The target is a VOC family protein from a Dehalococcoidia bacterium: MPQPVVHFEISAKDRAKITDFYSQLFGWQVNADNPMNYGLASTKDGELGIDGGIYQQQDENDTPGVRVYAQVDDAAAYLAKAQELGGTPVQEAMEIPGMGIIIGMFLDPEGNRFGVIQPLHGHG

The starting design is an 82-residue minibinder: GPSSDINILPVIYFFRNVKQSGFFFKDPESAKAKVDALYEDDSDDNSEAAARARMYARFLKYVKDKNEELYEAIIKFLVRAQ

This is the structural model for those sequences.
């Protein structure tokens, strides 16, 4: 079965500038009213679309760009499979404490960042 | 479980930041005390490290206000197993 894309993120050198760009272009409502200034982007129209975020890159290895998260049933297995297929894991499978999810990240063979997210049913 | 009051994306972003900054503690009491001290810190220390630490403390208080169970889980994560 295909693994659905459920979130996106935009890594920005200047989060405020990029927020303004997408707000003007697509009318996104971006809420960064949190102490990390993480810009939550509400892009859904009913059942259509996915929500995501616009954030300030933390280092130069988190290059500007758009990345997505595919929802998977086993994040560690998908990171291993990504490596077998020529990708490079850049964040091992890690449980986010208290959120009931495991996340990981890899670079595909051309260096595009891509995330995986595993819901932990009954582990909340 | 996950709180409907807090979106997962800023929490994931917090963890990416914290892992790189070395924001870890020996025990839960030390972690909570440091968070409280940083949250109450009104110093004008403008170093990037000090500003980041204050930002993390403010985020943890924000989490605590919305979901104390999640706050406790994050505190336990910040206490590194030796």
């Amino acid at each position: 079965m295909p693994q659905p894309v459920v979130h996106f993120e935009i890594s920005a050198k200047d989060r405020a500038k990029i927020t303004d760009f997408y707000s003007q272009l697509f009318g996104w409502q971006v809420n960064a009213d949190n102490p990390m200034n993480y810009g939550l982007a509400s892009t859904k129209d009913g059942e259509l679309g996915i929500d995501g975020g616009i954030y300030q890159q933390q280092d130069e290895n988190d290059t500007p760009g758009v990345r997505v998260y595919a929802q998977v049933d086993d994040a560690a297995a998908y990171l291993a499979k990504a490596q077998e297929l020529g990708g490079t894991p850049v964040q091992e499978a890690m449980e986010i404490p208290g959120m009931g999810i495991i996340i990981g990240m890899f670079l595909d063979p051309e260096g595009n960042r891509f995330g995986v997210i595993q819901p932990l049913h009954g582990h909340g | 479980g996950p709180s409907s009051d807090i979106n997962i994306l800023p929490v994931i972003y917090f963890f990416r930041n914290v892992k790189q900054s070395g924001f870890f503690f020996k025990d839960p009491e030390s972690a909570k005390a440091k968070v409280d001290a940083l949250y109450e810190d009104d110093s004008d220390d403008n170093s990037e490290a000090a500003a980041r630490a204050r930002m993390y403390a403010r985020f943890l208080k924000y989490v605590k206000d919305k979901n104390e169970e999640l706050y406790e889980a994050i505190i336990k994560f910040l206490v590194r197993a030796q």

The site consists of target strands carrying His7, Leu40, Tyr55, Ile101 and Ile103, flanked by loops around Met36, Gln58 and Pro97. Binder helix 1 lies across the strands, helix 3 covers target Pro35 and Met36, and helix 4 meets target Pro97 to Met99. All structures and binding outcomes here are computed, and none is measured.

Each step mutates the running best, initially the starting design, and is carried forward only if predicted binding improves.

## Step 1: Pro2, Phe59, Tyr62, Leu70

Mutating Pro2 to Phe, Phe59 to Tyr, Tyr62 to Arg and Leu70 to Ala probably impairs binding severely. No reliable pose emerges. Phe59 and Tyr62 normally cover target Pro35, and Leu70 meets target Gly98 and Met99, so both flanks may lose support at once.

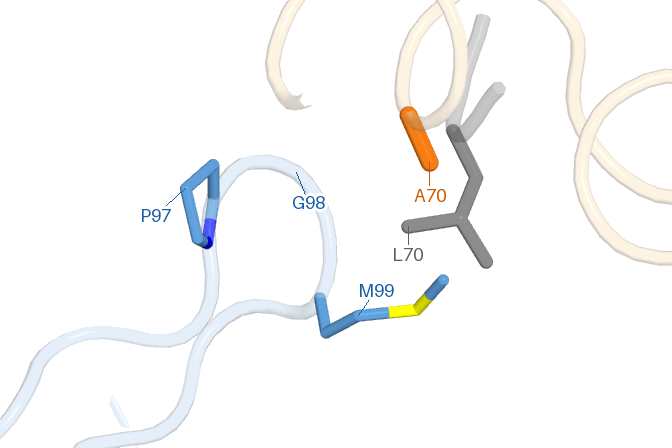
Leu70 to Ala beside target Pro97, Gly98 and Met99, with the old side chain gray, the new one orange and target residues blue. In every panel, a dashed line is a polar contact in that particular model; the text follows the consensus of the predictions, so the two can differ.

## Step 2: Leu9, Tyr13, Lys66

With Leu9 to Glu, Tyr13 to Phe and Lys66 to Arg in the sequence, predicted affinity is about unchanged. Binder Glu9 still rests against target His7, Tyr38 and Leu40. Phe13 keeps the ring contacts but loses a hydrogen bond to the target Gln56 backbone, which appears dispensable. Position 66 makes no lasting contact.

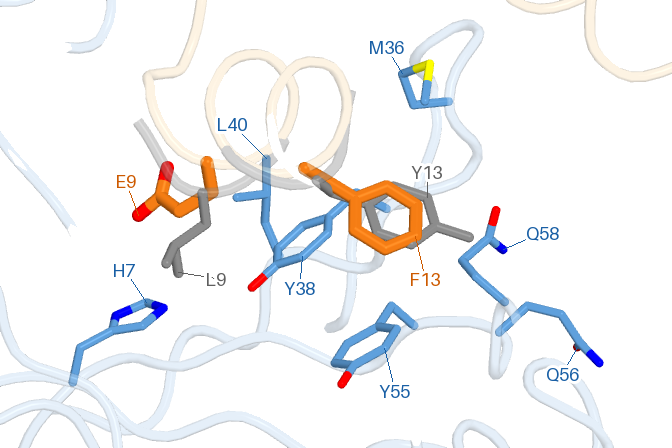
Tyr13 to Phe and Leu9 to Glu among target His7, Tyr38, Tyr55 and Gln56.

## Step 3: Leu9, Phe14, Phe15, Asn17

Once Leu9 to Val, Phe14 to Trp, Phe15 to Trp and Asn17 to Thr are made, the modelled interaction is badly undermined. The binder cannot be placed with confidence. Tryptophan may crowd target Met36 at position 14, or target Ile96 and Pro97 at 15, but no mutation is isolated.

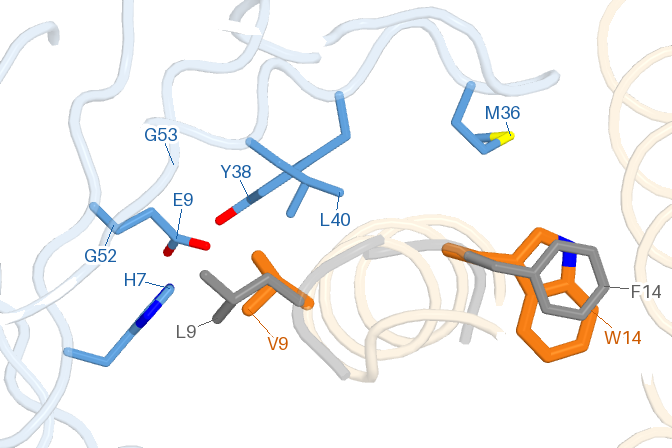
Leu9 to Val and Phe14 to Trp near target His7, Met36 and Tyr38.

## Step 4: Tyr13, Arg16, Leu70, Phe77

The sequence containing Tyr13 to Trp, Arg16 to Trp, Leu70 to Met and Phe77 to Leu is predicted to bind about as tightly as the running best. Position 16 trades a salt bridge with target Glu9 and a hydrogen bond to target Tyr69 for packing against target Val90, Met105 and Arg113, which may compensate. The other three keep their packing partners.

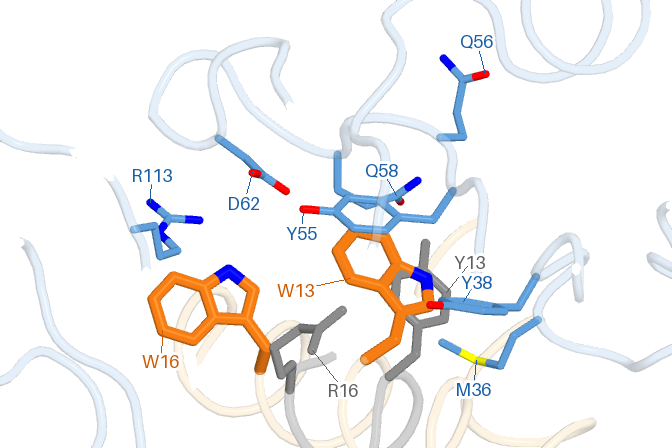
Tyr13 to Trp and Arg16 to Trp with target Met36, Tyr55 and Arg113.

## Step 5: Gly1, Pro10, Tyr13, Phe59

If Gly1 to Thr, Pro10 to Met, Tyr13 to Glu and Phe59 to Met are made, the binder is expected to bind far worse. Glu13 replaces a ring with a negative charge near target Glu9, a likely source of repulsion. Met10 exchanges target Leu40 for Asn34, while Met59 keeps its neighbours.

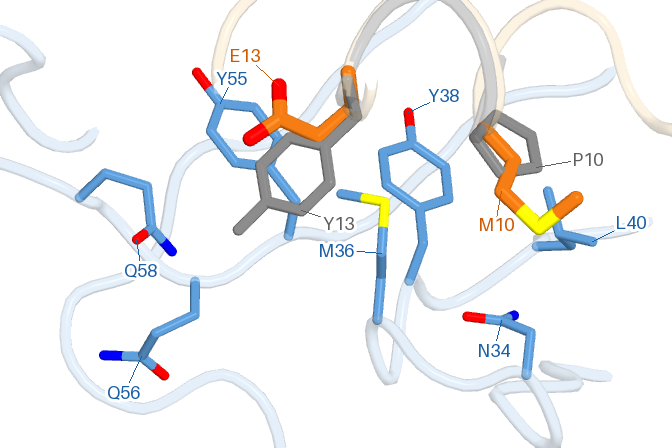
Tyr13 to Glu and Pro10 to Met near target Asn34, Tyr38 and Tyr55.

## Step 6: Pro2, Tyr56, Ala73

In this binder, mutating Pro2 to Glu, Tyr56 to Pro and Ala73 to Ser reduces predicted binding. Position 56 loses contact with target Met36, and proline, lacking a backbone hydrogen-bond donor, may disturb helix 3. Ser73 stays against target Pro97, and position 2 remains outside the interface.

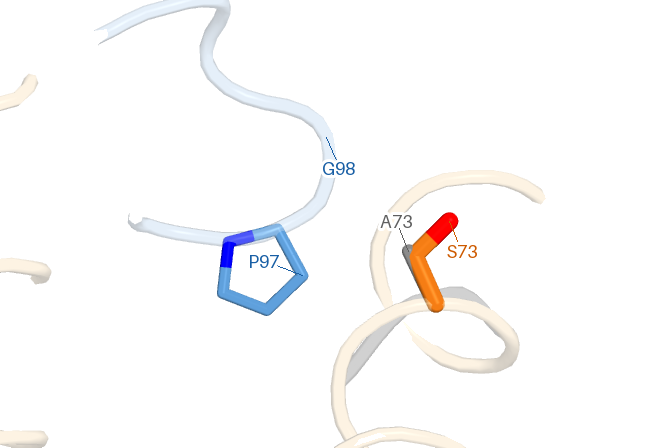
Ala73 to Ser beside target Pro97 and Gly98.

## Step 7: Tyr13, Arg16, Leu70

Mutating Tyr13 to Phe, Arg16 to Tyr and Leu70 to Met probably impairs binding. The binder shifts, bringing Phe13 to target Met99, Ile101 and Ile103, Tyr16 to target Asn34 and Leu40, and Met70 to target Met36. Phe13 and Met70 are tolerated in earlier steps, so suspicion falls on Tyr16 or the combination.

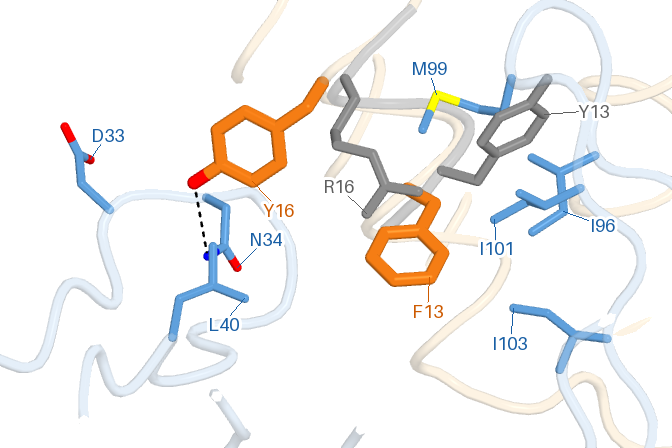
Tyr13 to Phe and Arg16 to Tyr near target Asn34 and Ile101, with the old binder laid onto the new pose.

## Step 8: Leu9, Phe14, Phe15

With Leu9 to Ile, Phe14 to Leu and Phe15 to Leu in place, predicted affinity is much lower. All three stay hydrophobic, yet no dependable pose results, suggesting that shape matters. As in step 3, position 9 becomes beta-branched and both phenylalanines are replaced.

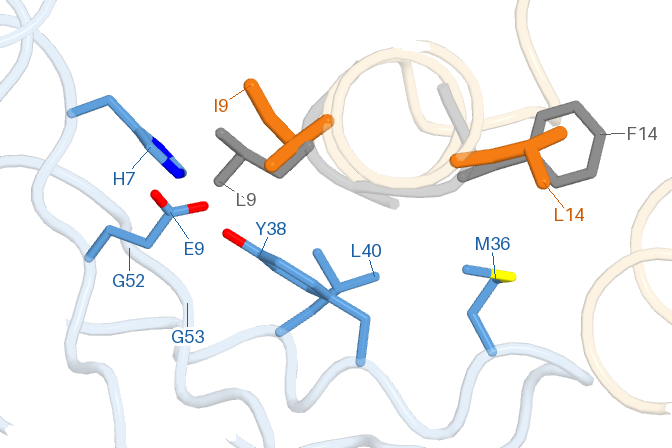
Leu9 to Ile and Phe14 to Leu near target His7, Met36 and Leu40.

## Step 9: Leu9, Arg58, Phe59, Tyr62

Once Leu9 to Lys, Arg58 to Gln, Phe59 to Tyr and Tyr62 to Met are made, the computed interaction is greatly weakened. Lys9 hydrogen-bonds to target His7, but burying its charge may be costly. Helix 3 also loosens: binder Gln58 only grazes target Pro35, and Met62 loses target Asn34.

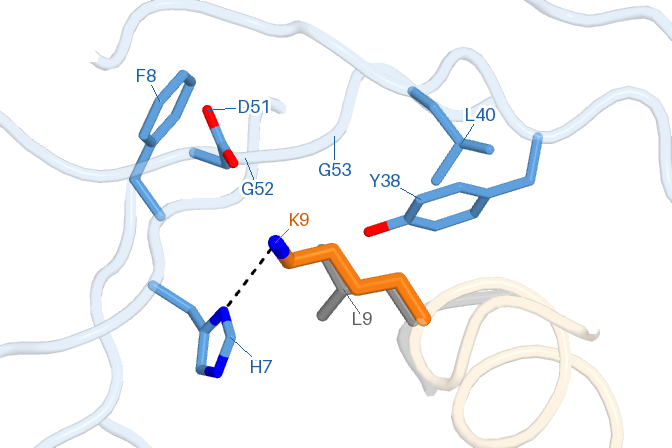
Leu9 to Lys among target His7, Tyr38 and Leu40.

## Step 10: Tyr13, Phe15, Lys19, Met55

The sequence containing Tyr13 to His, Phe15 to Val, Lys19 to Val and Met55 to Arg is predicted to bind more tightly, and becomes the running best. His13 keeps a ring against target Met36, Tyr38 and Tyr55. Val15 retains target Ile96 and Pro97 and adds Met94, while Val19 and Arg55 stay on target Met94 and Met36, respectively.

Elsewhere, Arg16 reaches target Ile103, Ile74 meets target Pro97, and Ser21 hydrogen-bonds to target Gln58. Smaller side chains may let helix 1 settle more closely, though the credit belongs to the set.

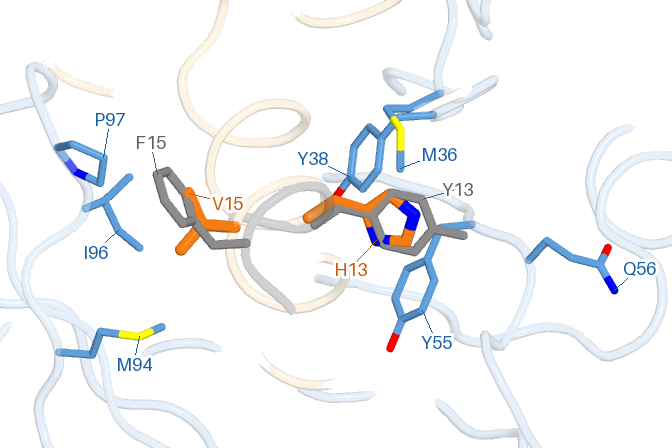
Tyr13 to His and Phe15 to Val with target Tyr38, Tyr55, Met94 and Ile96.

## Step 11: Asn17, Gln20, Glu48, Ala73

If Asn17 to Trp, Gln20 to Glu, Glu48 to Ile and Ala73 to Val are made, binding is expected to be far worse. Trp17 loses the asparagine's contacts with target Met36 and Gln58. Glu20 replaces a hydrogen bond to target Asp59 with probable repulsion between two acids. Val73 still touches target Pro97.

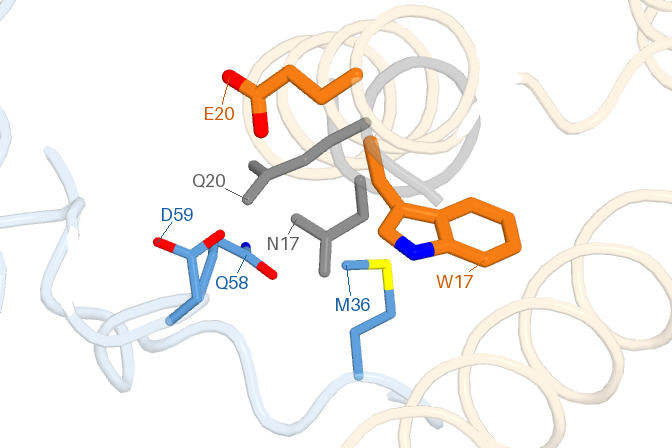
Asn17 to Trp and Gln20 to Glu near target Met36, Gln58 and Asp59.

## Step 12: Leu9, Asn17, Gln20, Ser21

In this binder, mutating Leu9 to Glu, Asn17 to Gly, Gln20 to Ala and Ser21 to Asp hardly alters predicted binding. Position 9 again keeps most of its packing. Side-chain hydrogen bonds to target Gln58 and Asp59 disappear, perhaps partly offset by a new one from the His13 backbone to target Gln58.

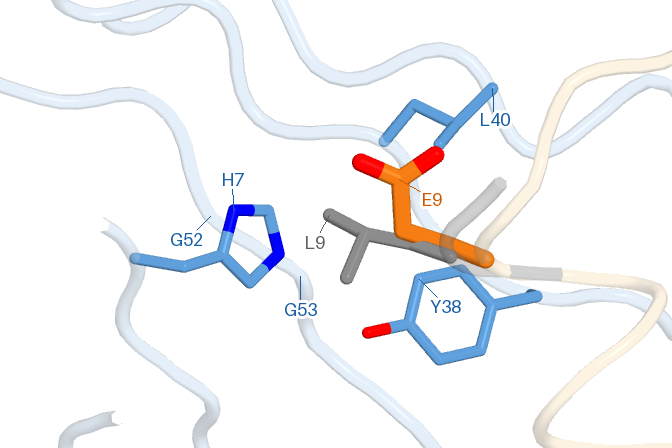
Leu9 to Glu beside target His7, Tyr38 and Leu40.

## Step 13: Asn7, Pro10, Arg55, Phe77

Mutating Asn7 to Thr, Pro10 to Tyr, Arg55 to Ala and Phe77 to Tyr probably impairs binding greatly. The binder docks differently, with Ala55 on target Pro97 and Tyr77 on target Pro35, each at the opposite flank. Tyr10 leaves target Tyr38 and Leu40, where the proline sits and a large ring may not fit.

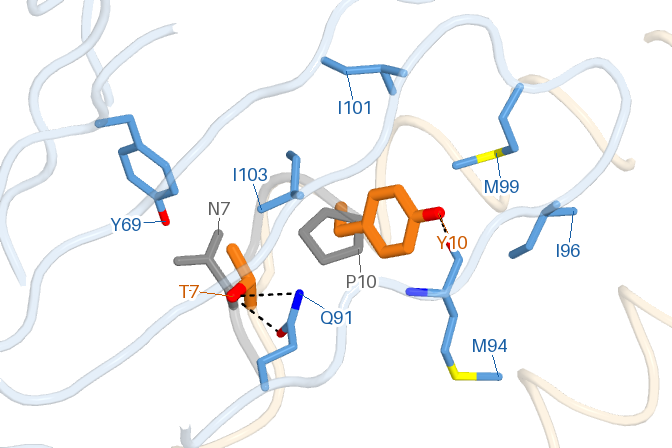
Pro10 to Tyr and Asn7 to Thr near target Gln91, Ile96 and Ile103, with the old binder laid onto the new pose.

## Step 14: Ile6, Gln20, Leu70

With Ile6 to Leu, Gln20 to Met and Leu70 to Ile in the sequence, computed affinity stays about the same. Leu6 still only brushes target Met99, and Ile70 preserves contact with target Gly98 and Met99. Hydrogen bonds to target Gln58 and Asp59 are again lost at little apparent cost.

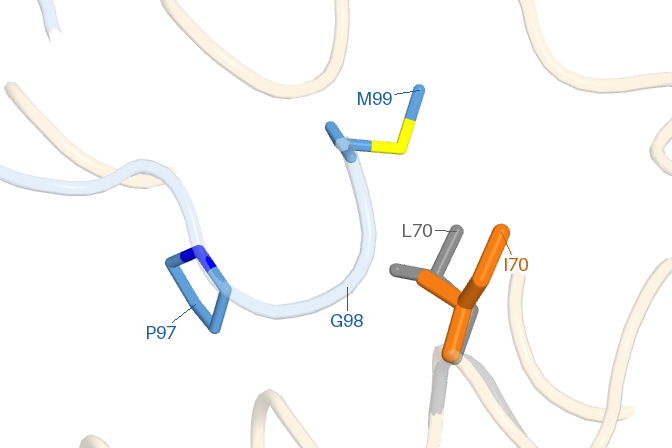
Leu70 to Ile beside target Pro97, Gly98 and Met99.

## Step 15: Pro10, Arg16, Tyr62

Once Pro10 to Val, Arg16 to Leu and Tyr62 to Trp are made, the modelled interaction is strengthened, giving a new running best. Val10 adds target Asn34 to Tyr38 and Leu40, and neighbouring Val11 gains target Ile96. Leu16 gives up the polar bonds to target Glu9 and Tyr69 but stays against target Gln91 and Ile103, possibly avoiding the cost of stripping water from arginine. Trp62 offers target Asn34 and Pro35 a broader ring. The three contributions cannot be separated.

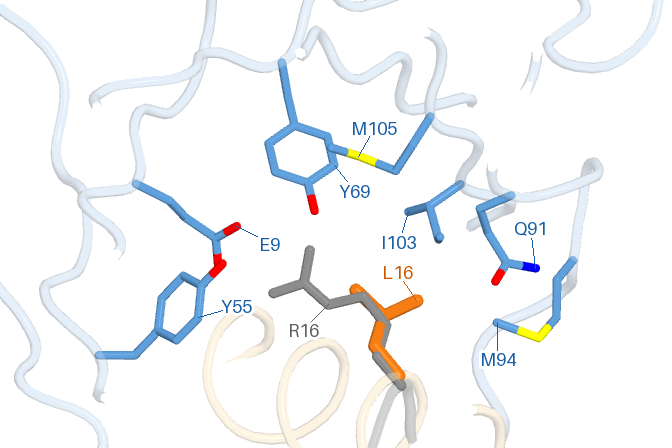
Arg16 to Leu among target Glu9, Tyr69, Gln91 and Ile103.

## Step 16: Val10, Val11, His13, Arg52

The sequence containing Val10 to Tyr, Val11 to Phe, His13 to Tyr and Arg52 to Ser is predicted to bind much more loosely. No trustworthy pose is available to explain this. Three larger side chains may overfill the contact face of helix 1, and Tyr10 also accompanies the loss in step 13.

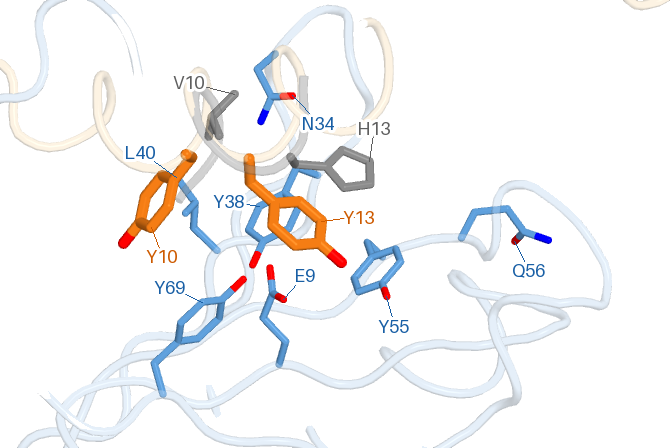
Val10 to Tyr and His13 to Tyr near target Tyr38, Leu40 and Tyr55, with the variant laid onto the earlier pose.

## Step 17: Asn17, Ser21, Leu70

If Asn17 to Ala, Ser21 to Ile and Leu70 to Phe are made, the binder is expected to bind worse. Ala17 loses the hydrogen bond to target Gln58, although step 12 tolerates that loss. Phe70 reaches target Pro97 while Ala73 leaves it, so the ring may displace helix 4.

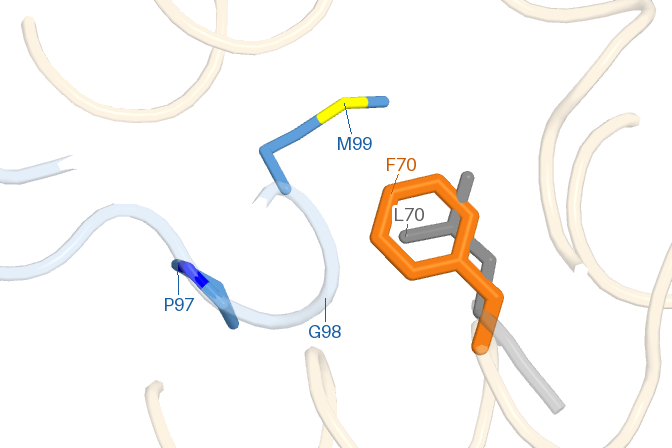
Leu70 to Phe beside target Pro97, Gly98 and Met99.

## Step 18: Ile12, Gln20, Ala73

In this binder, mutating Ile12 to Thr, Gln20 to Arg and Ala73 to Lys leaves predicted binding much the same. Thr12 loses target Ile101, and Lys73 merely skims target Pro97. Arg20 forms a salt bridge with target Asp59 but approaches the positive target Arg113, so gains and losses may cancel.

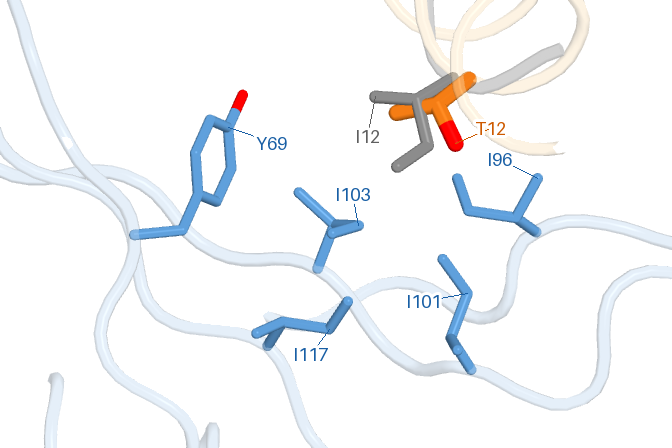
Ile12 to Thr among target Ile96, Ile101 and Ile103.

## Step 19: Leu9, Val15, Ala73

Mutating Leu9 to Phe, Val15 to Ala and Ala73 to Val probably makes little difference to binding. Phe9 exchanges target Leu40 and Gly52 for Tyr69 and Ile117, perhaps balancing the faint contact of Ala15 with target Met94 and Ile96. Val73 stays on target Pro97.

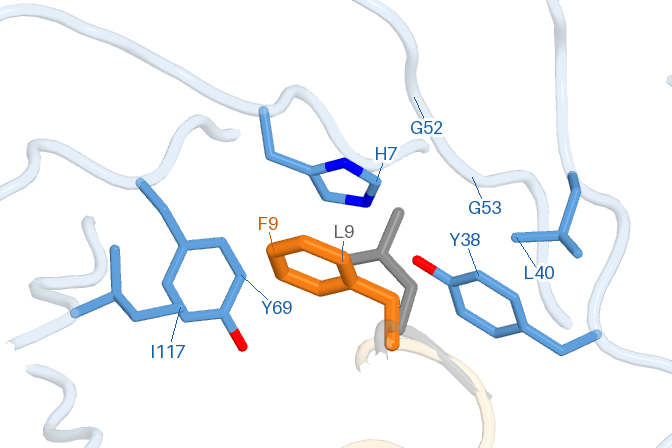
Leu9 to Phe among target His7, Tyr38, Tyr69 and Ile117.

## The overall best

The best design combines the mutations of steps 10 and 15. It has a confidently modelled interface and is predicted to bind far better than the start: GPSSDINILVVIHFVLNVVQSGFFFKDPESAKAKVDALYEDDSDDNSEAAARARRYARFLKWVKDKNEELYEAIIKFLVRAQ

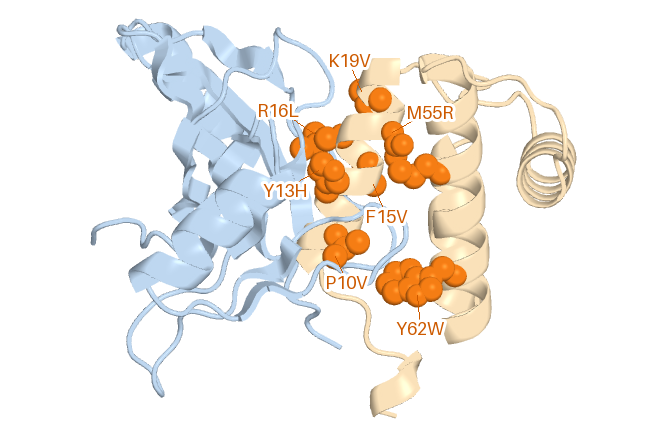
The whole final complex, with the target pale blue, the binder pale orange and side chains that differ from the start as orange spheres.

The predictions favor a compact, largely nonpolar face on binder helix 1. Leu9 and Val10 cover target Tyr38 and Leu40, while Ile8, Val11, Ile12, Val15, Leu16 and Val19 meet the hydrophobic surface from target Met94 to Ile103. Position 13 suits a ring against target Tyr38 and Tyr55, histidine in the best design, and position 9 also tolerates Glu or Phe. On the flanks, aromatic Phe14, Tyr56, Phe59 and Trp62 surround target Pro35 and Met36, while nonpolar Leu70, Ala73, Ile74 and Phe77 cover the target Pro97 loop. Hydrogen bonds to target Gln58 and Asp59 appear less important.

Because mutations always come in groups, the cautions are inferences. The predictions favor keeping Phe14 and Phe59, and avoiding bulk at position 10, Val, Ile or Lys at 9, proline at 56, and acids at 13 or 20, which lie near target Glu9 and Asp59.